Nanobody edits against a bacterial CHRD domain-containing protein

The target, a bacterial CHRD domain-containing protein or one domain of it: MKKTLLIAAMLTFGAGQALAAAHFFSADASVNSNGALVVSFDEAGVGNATVLESLTAQGTAVYACINHGGKNPSASNKTTVTGAVRADGTFPATKNGRVRGSLEAGPPDEGNFACPSGQDLIIACVRYTDVLLTDLTNGVSIVPTGTFSRNFFSIPGSCPN

The starting nanobody (VHH), numbered sequentially along its chain: EVQLVESGGGLVQPGRSLTLSCAASGFTLTNLWVGWYRQAPGKQRELVAAIQYEFTVYADSVKGRFTISRDNAKNSIYLQMNSLRPEDTALYYCARHGASRGRGAEAVWGQGTQVTVSS

The two are predicted to dock like this:
């Protein structure tokens, strides 16, 4: 009879409980001198397990060539590369279920772009979008705040001053 | 109402294959991680595989045997499980990860589908 429908409601109750405890206090982004995205984070509620953290983003880097001893890259000898970047790390929790750490991802590499004899490859600027830090062990994510771009050299139309 | 519904579990012999499916309703799969977790009796729930855009991650115990995929048109994710072993026996859950700051993106979990690998 119709009384058998009550069983279905019980099956959804227990499925979500394990992931609700973990949460990020903060995640702060910067771009280091190599053009890589660095995210530092503070997370709680992870229990005593080691957690797998993943930093993902879309990176755009402008590579250019500069003469040995030169100060300005060639505006006509450059390439723009856009690609996904990722870094993973495992972090042990403290006894209070707290995890602090950092991850470094990118920049996307220059691929087949190469500089002619007498010139050096440099990164002129870099930008990161769709930045996400994820605790894959516990299923929680945060969108970091902070700085997501850095200019090393000016290239009119590509990299601002 | 947001839901994830798993299907495709069952009883199989070691060395065989299964495909798990997870259909999402009430929301669209986004740029958050989605994936498969499993829990054997008396053990903690563990990550099996997850996917975000083109990025995938696998537990070491399943690398080379399991493949996660996503079909955005069908709003679904899949887990192809090859070369199944008795230690793969568990209740398998589909999950979308939640946002830490509570901006309306709470974690979504399915009910689970049982996979039993035995002679």
């Amino acid at each position: 009879m119709k009384k058998t429908l009550l069983i279905a409601a019980m099956l959804t109750f227990g499925a979500g409980q394990a992931l609700a405890a973990a949460h990020f206090f903060s995640a702060d982004a910067s771009v280091n001198s190599n053009g890589a995205l660095v995210v530092s984070f503070d997370e709680a509620g992870v229990g005593n397990a080691t957690v797998l953290e993943s930093l993902t983003a879309q990176g755009t880097a402008v590579y250019a060539c500069i003469n040995h001893g030169g100060k300005n890259p060639s505006a006509s000898n450059k390439t723009t590369v856009t690609g996904a970047v990722r870094a993973d790390g495992t972090f042990p929790a403290t006894k209070n279920g707290r995890v602090r750490g950092s991850l470094e991802a990118g920049p996307p590499d220059e691929g087949n772009f190469a500089c002619p004899s007498g010139q050096d490859l440099i990164i002129a600027c870099v930008r990161y979008t769709d930045v996400l830090l994820t605790d894959l062990t516990n299923g929680v994510s945060i969108v970091p705040t902070g700085t997501f771009s850095r200019n090393f050299f000016s290239i009119p139309g590509s990299c601002p001053n | 109402e947001v839901q994830l519904v798993e299907s495709g579990g069952g009883l199989v012999q070691p060395g065989r294959s299964l495909t798990l499916s997870c259909a999402a309703s009430g929301f669209t799969l986004t740029n958050l991680w989605v994936g498969w977790y499993r829990q054997a009796p008396g053990k903690q729930r563990e990550l099996v595989a997850a996917i975000q855009y083109e990025f995938t991650v696998y537990a070491d115990s399943v690398k080379g045997r399991f493949t996660i995929s996503r079909d955005n048109a069908k709003n679904s994710i899949y887990l192809q499980m090859n070369s199944l072993r008795p230690e793969d026996t568990a209740l398998y859950y589909c999950a979308r990860h939640g946002a830490s700051r509570g901006r309306g993106a709470e974690a979504v979990w399915g009910q689970g589908t049982q996979v039993t690998v035995s002679s």

All structures and binding outcomes here were predicted by computation, and none was measured.

Round 1. The edit F55->K, in the nanobody's CDR2, greatly reduced predicted binding relative to the starting design, which remained the baseline. The phenylalanine had rested against target T56 and the strand residues A84, V85 and R86. With lysine, the complex could not be modelled reliably, so there were no new contacts to inspect. A likely difficulty was that the edit put a positive charge beside target R86 while also giving up the ring's packing.

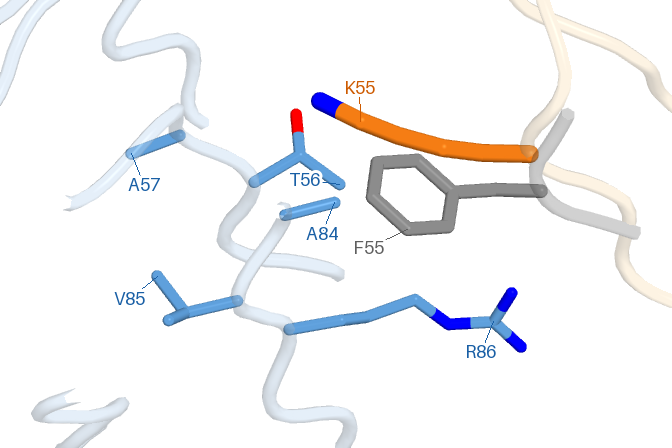
F55->K beside target T56, A84, V85 and R86, with the old side chain in gray, the new one in orange and target residues in blue. These views use one predicted model apiece and draw its polar contacts as dashes; the text follows the consensus of the predictions, so the two can differ.

Round 2. With F55->W at the same position, predicted binding was essentially unchanged. Tryptophan covered target T56, A84, V85 and R86, just as phenylalanine had. The surface evidently had room for a larger aromatic group, but the extra ring found no new partner, and the baseline kept F55.

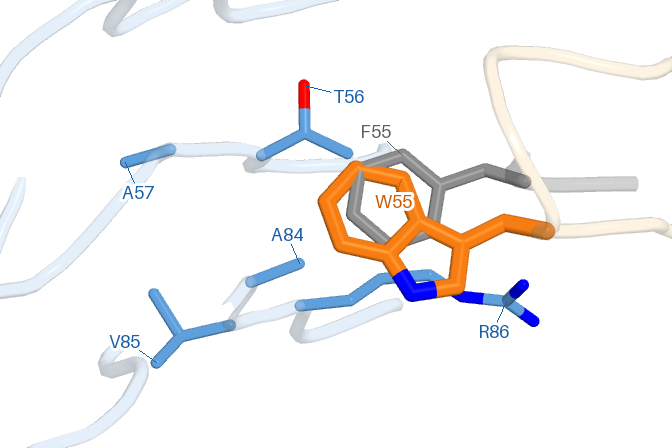
F55->W with target T56, A57, A84, V85 and R86.

Round 3. In CDR3, S100->D was predicted to be harmless but no help, and was not kept. Serine had lain against target F24 and hydrogen-bonded to its backbone, while its own main chain paired with that of target S141. The nanobody shifted, and aspartate only grazed target V143. That these contacts could go at no apparent cost suggested that the interface depended little on the serine.

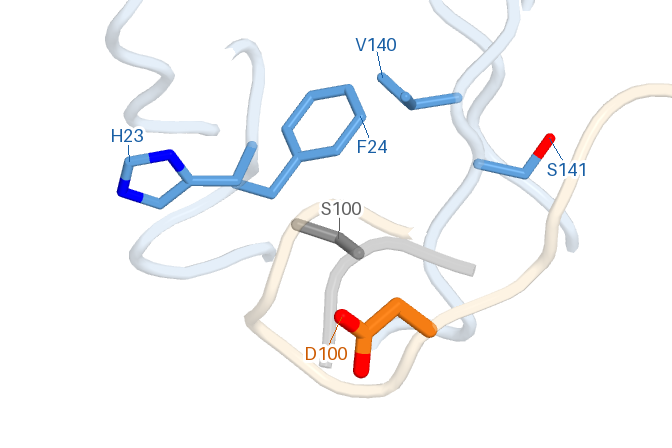
S100->D with target H23, F24, V140 and S141.

Round 4. The opposite charge, S100->R, came out level with the baseline and was set aside. In place of serine's contacts, arginine made a main-chain hydrogen bond to the backbone of target V143. Further backbone pairs formed between binder G102 and target V143, and between binder A105 and target S141. None involved the arginine side chain, so CDR3 seemed able to lie along this stretch of the target in several comparable ways.

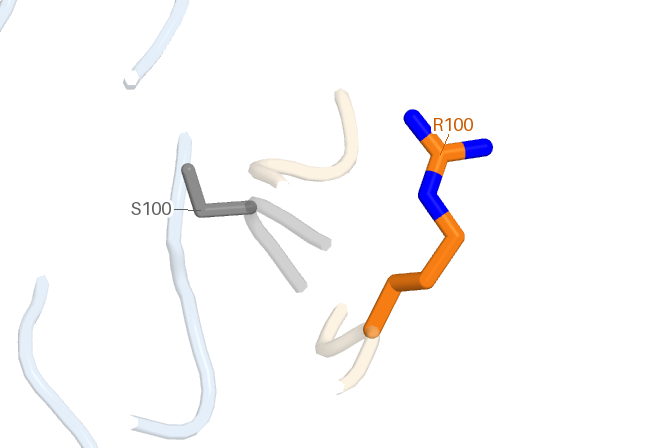
S100->R, with the old binder laid onto the new pose.

Round 5. The CDR2 edit V57->D was predicted to destabilize the complex severely and was dropped. Valine had made a nonpolar contact with target L136, whereas the aspartate variant gave no trustworthy binding arrangement. A carboxylate is costly to strip of water, and a leucine offers it nothing in return, which may explain the loss.

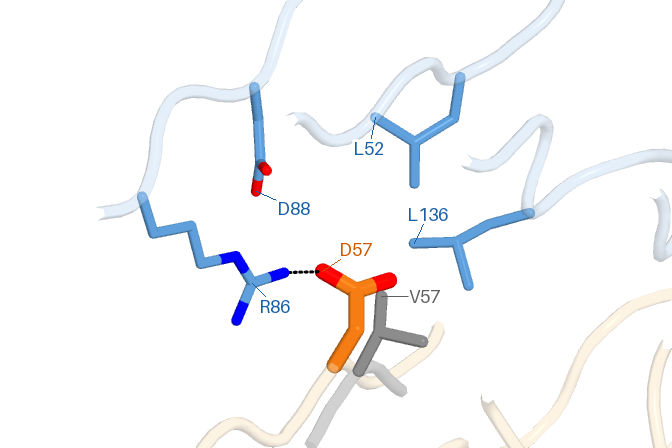
V57->D among target L52, R86, D88 and L136.

Round 6. A105->L, in CDR3, left predicted binding about where it was. Neither alanine nor leucine held a persistent contact with the target in these models. Added hydrophobic bulk generally pays only when there is a surface to bury it against, and it apparently found none here. The baseline retained alanine.

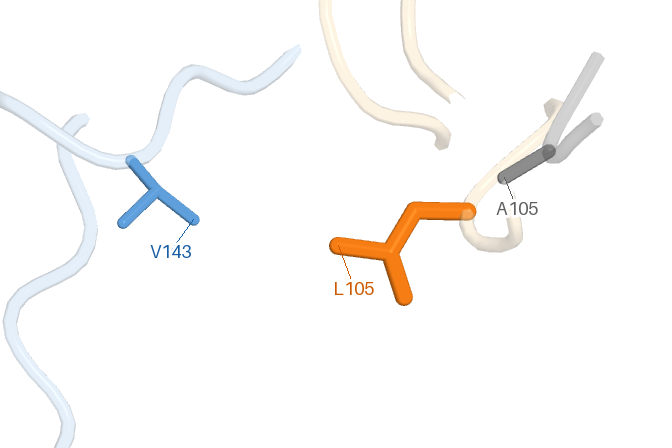
A105->L with target V143.

Round 7. With Q52->F in CDR2, the nanobody was predicted to bind much more tightly, and this design became the baseline. Glutamine had touched target T56 and formed a hydrogen bond with it, while phenylalanine settled against target L132 instead. Both target residues lie in strands, on a surface rich in threonine and leucine. Covering that partly nonpolar surface with a rigid ring was probably worth more than a hydrogen bond for which water could compete.

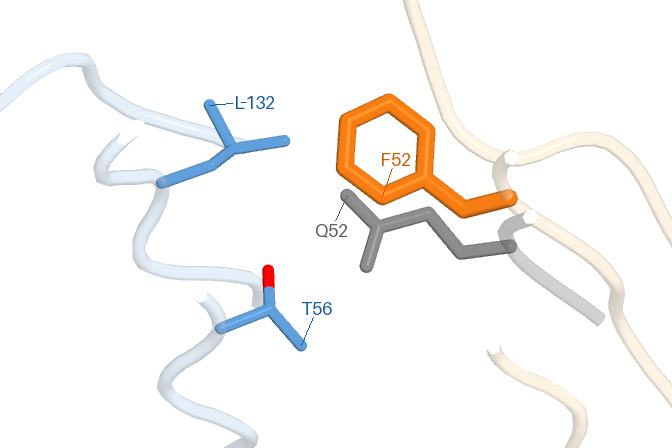
Q52->F with target T56 and L132.

Round 8. On the new baseline, the CDR3 edit H97->M made no appreciable difference to predicted binding and was not adopted. Methionine lay against target L136 and G139, as histidine had. Elsewhere, binder L32 picked up target L132 and binder F52 picked up target T56, without a net benefit. The tolerance of methionine suggested that filling this space mattered more than the polar chemistry of the imidazole.

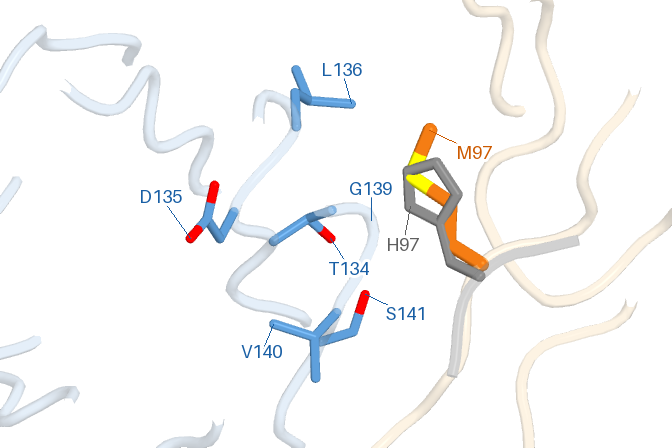
H97->M with target T134, L136, G139 and S141.

Round 9. H97->Y came out behind in the prediction, so histidine stayed. Tyrosine preserved the contacts with target L136 and G139, reached target T134 and added a hydrogen bond to the L136 backbone. These contacts alone did not explain the decline. The larger ring may have fitted awkwardly, or its hydroxyl may have cost more to bury than the new bond repaid.

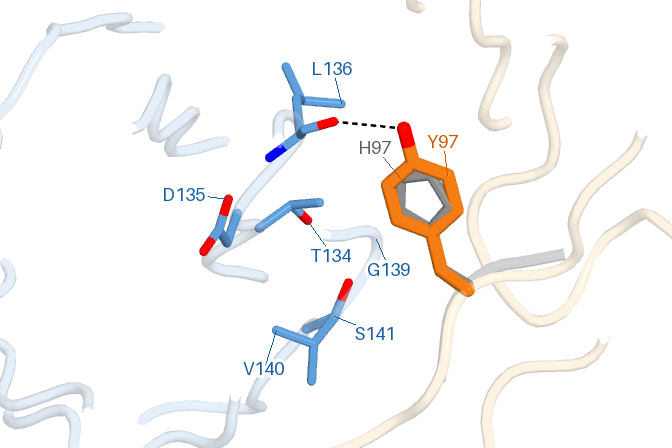
H97->Y with target T134, L136, G139 and S141.

Round 10. In CDR1, W33->M improved predicted binding and was carried forward with F52. Tryptophan had covered target T134 and L136 and hydrogen-bonded to T134; methionine kept only the L136 contact. The nanobody moved, bringing its Y37 and A50 against target L136 and taking its F52 from target L132 to T56. Binder F55 lost its hold on target T56, and binder V57 drew back from target L136. The slimmer, more flexible side chain may have let the surrounding residues seat better, a benefit that would not show in its own contacts.

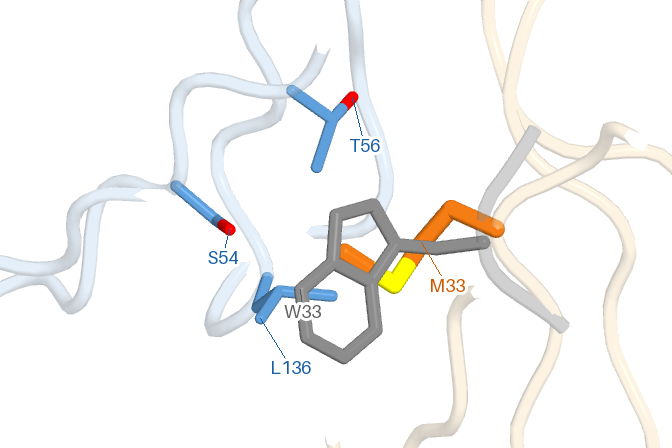
W33->M with target S54, T56 and L136, the old binder laid onto the new pose.

Round 11. F52->T, in CDR2, was predicted to be very harmful and was discarded. In the baseline, the ring now spanned target T56 and A84, but threonine reached only T56. The binding orientation changed, and the neighbouring binder residue Y53 lost its hydrogen bond to target Q58. Glutamine and threonine had now both fared far worse than phenylalanine, which pointed to a need for a broad nonpolar side chain here.

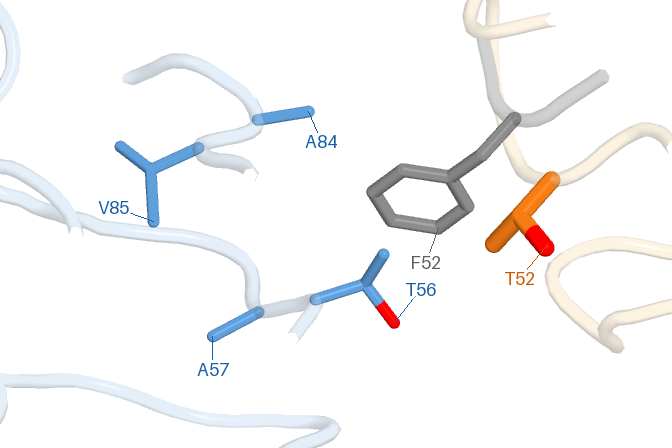
F52->T with target T56, A57, A84 and V85.

Round 12. The variant carrying G104->E in CDR3 was predicted to bind more weakly and was not kept. Glycine had only brushed target S141 and I142, and glutamate found no lasting partner. As the nanobody shifted, however, backbone hydrogen bonds were lost from binder G98 and A105 to target S141, and from binder A107 to target G139. The cost thus seemed to come from disturbing the way the rest of the loop lay along the target.

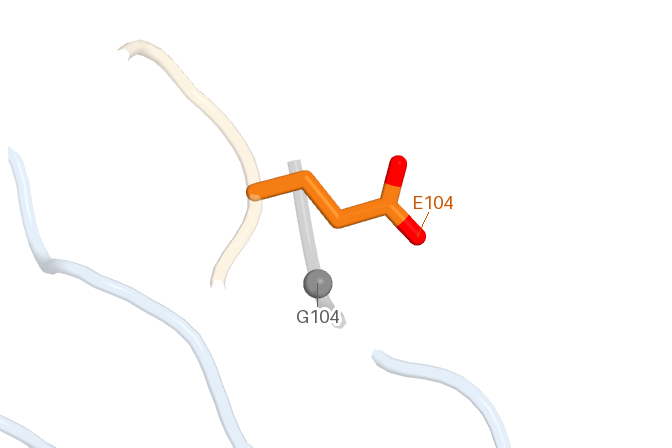
G104->E, with the old binder laid onto the new pose.

Round 13. Y53->I, in CDR2, fell far behind the baseline in the prediction, and tyrosine was retained. It had leaned on target Q58 and A84 and hydrogen-bonded to Q58, whereas isoleucine made no consistent contact. The nanobody repositioned, and its A105 and A107 lost their backbone pairing with target S141 and G139, although its S100 gained a backbone bond to S141. The short, branched side chain probably could not reach as far as the ring, with effects that spread to CDR3.

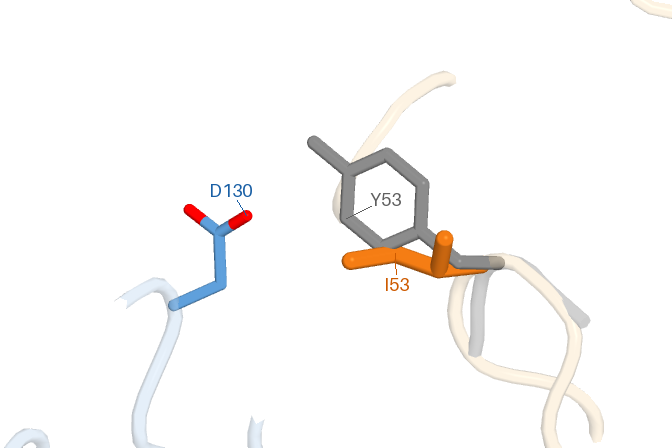
Y53->I with target D130, the old binder laid onto the new pose.

Round 14. Predicted binding held steady with G104->N in CDR3, and the baseline kept glycine. Asparagine made fuller contact with target I142, which glycine had merely skimmed, and binder R103 came to rest on target V143 and T145. The position therefore did not appear to require glycine. Glutamate's earlier penalty more likely reflected its charge or length.

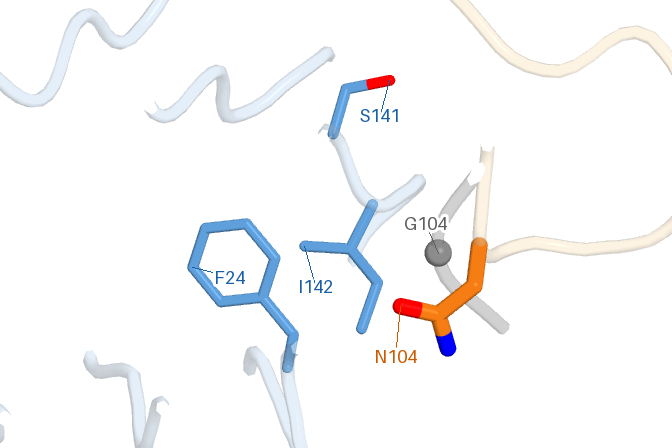
G104->N with target F24, S141 and I142.

Round 15. The CDR2 edit V57->I was neutral in the prediction and was not carried forward. By this stage valine sat at the fringe of target L52, R86, D88 and L136, and the longer isoleucine pressed against R86 and D88. Taken with the aspartate result, this suggested a site that accepted either aliphatic residue but did not reward extra bulk.

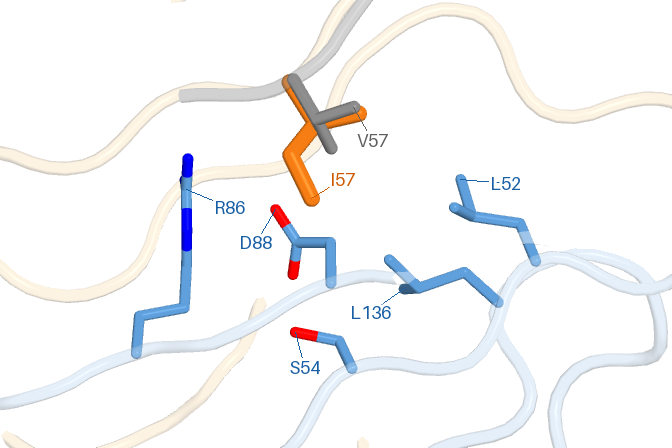
V57->I among target L52, S54, R86, D88 and L136.

Round 16. F55->E, in CDR2, was predicted to stabilize the complex and joined the baseline. Glutamate gave up the ring's contact with target V85, stayed against A84 and R86, and formed a salt bridge with R86. Binder N31 gained packing and a hydrogen bond with target D130, and binder F52 reached target A57. Meanwhile binder A50 left target L136, and binder Y53 lost its hydrogen bond to target Q58, so that bond appeared dispensable. Charge complementarity with R86 would fit all the substitutions at position 55, although lysine and tryptophan were tried on an earlier baseline.

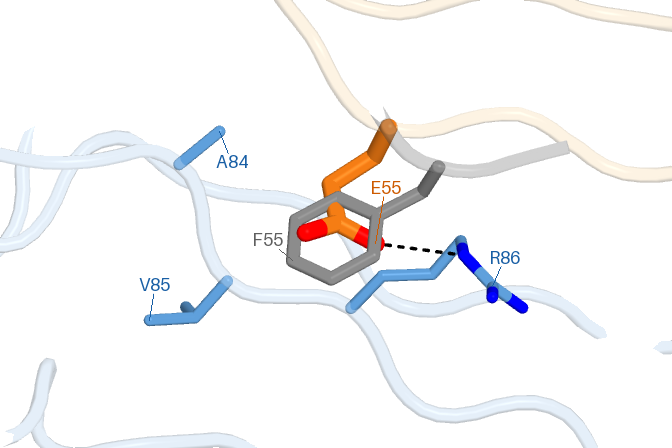
F55->E with target A84, V85 and R86.

The best design overall carried W33->M + Q52->F + F55->E and was predicted to bind far more tightly than the starting nanobody, with a confidently modelled interface.

Its sequence: EVQLVESGGGLVQPGRSLTLSCAASGFTLTNLMVGWYRQAPGKQRELVAAIFYEETVYADSVKGRFTISRDNAKNSIYLQMNSLRPEDTALYYCARHGASRGRGAEAVWGQGTQVTVSS

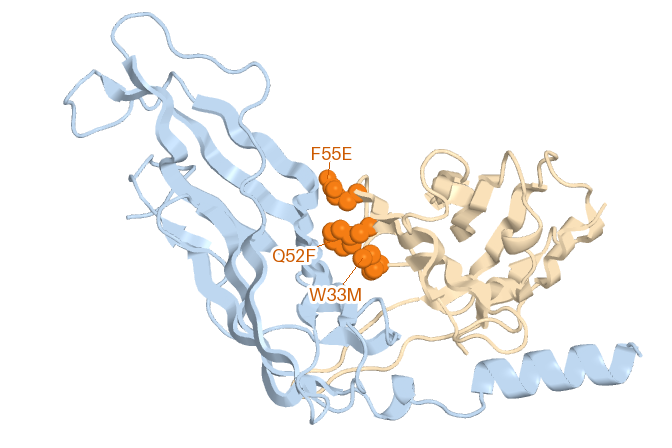
The whole final complex, with the target in pale blue, the binder in pale orange and the side chains changed by W33->M + Q52->F + F55->E as orange spheres.

Against this target, the predictions favored a binder that covered the strand surface with CDR2 aromatics and offered an acid to target R86. Binder position 52 did best with phenylalanine, which ended up against target T56, A57, A84 and D130. Position 53 did far better with tyrosine than with isoleucine, the ring lying on target Q58 and A84 and its final hydrogen bond going to target D130. Glutamate at binder position 55 supplied the salt bridge, flanked by hydrogen bonds from binder E54 to the target A84 backbone and from the backbone of binder T56 to target R86.

Around target L136, the favored design placed a largely nonpolar cluster of binder M33, Y37, L47, V57 and H97, with Y37 and L47 contributed by the framework. Methionine was preferred to tryptophan at 33, valine or isoleucine served at 57, and histidine or methionine at 97. Beyond that, CDR3 held on largely through its backbone, with binder G98 and A105 bonding to target S141 and binder A107 to target G139, and none of the side chains tried at 100, 104 or 105 brought a gain. The predictions argued against a positive charge at binder position 55, an acid at 57 or 104, tyrosine at 97, and the loss of either ring at 52 and 53.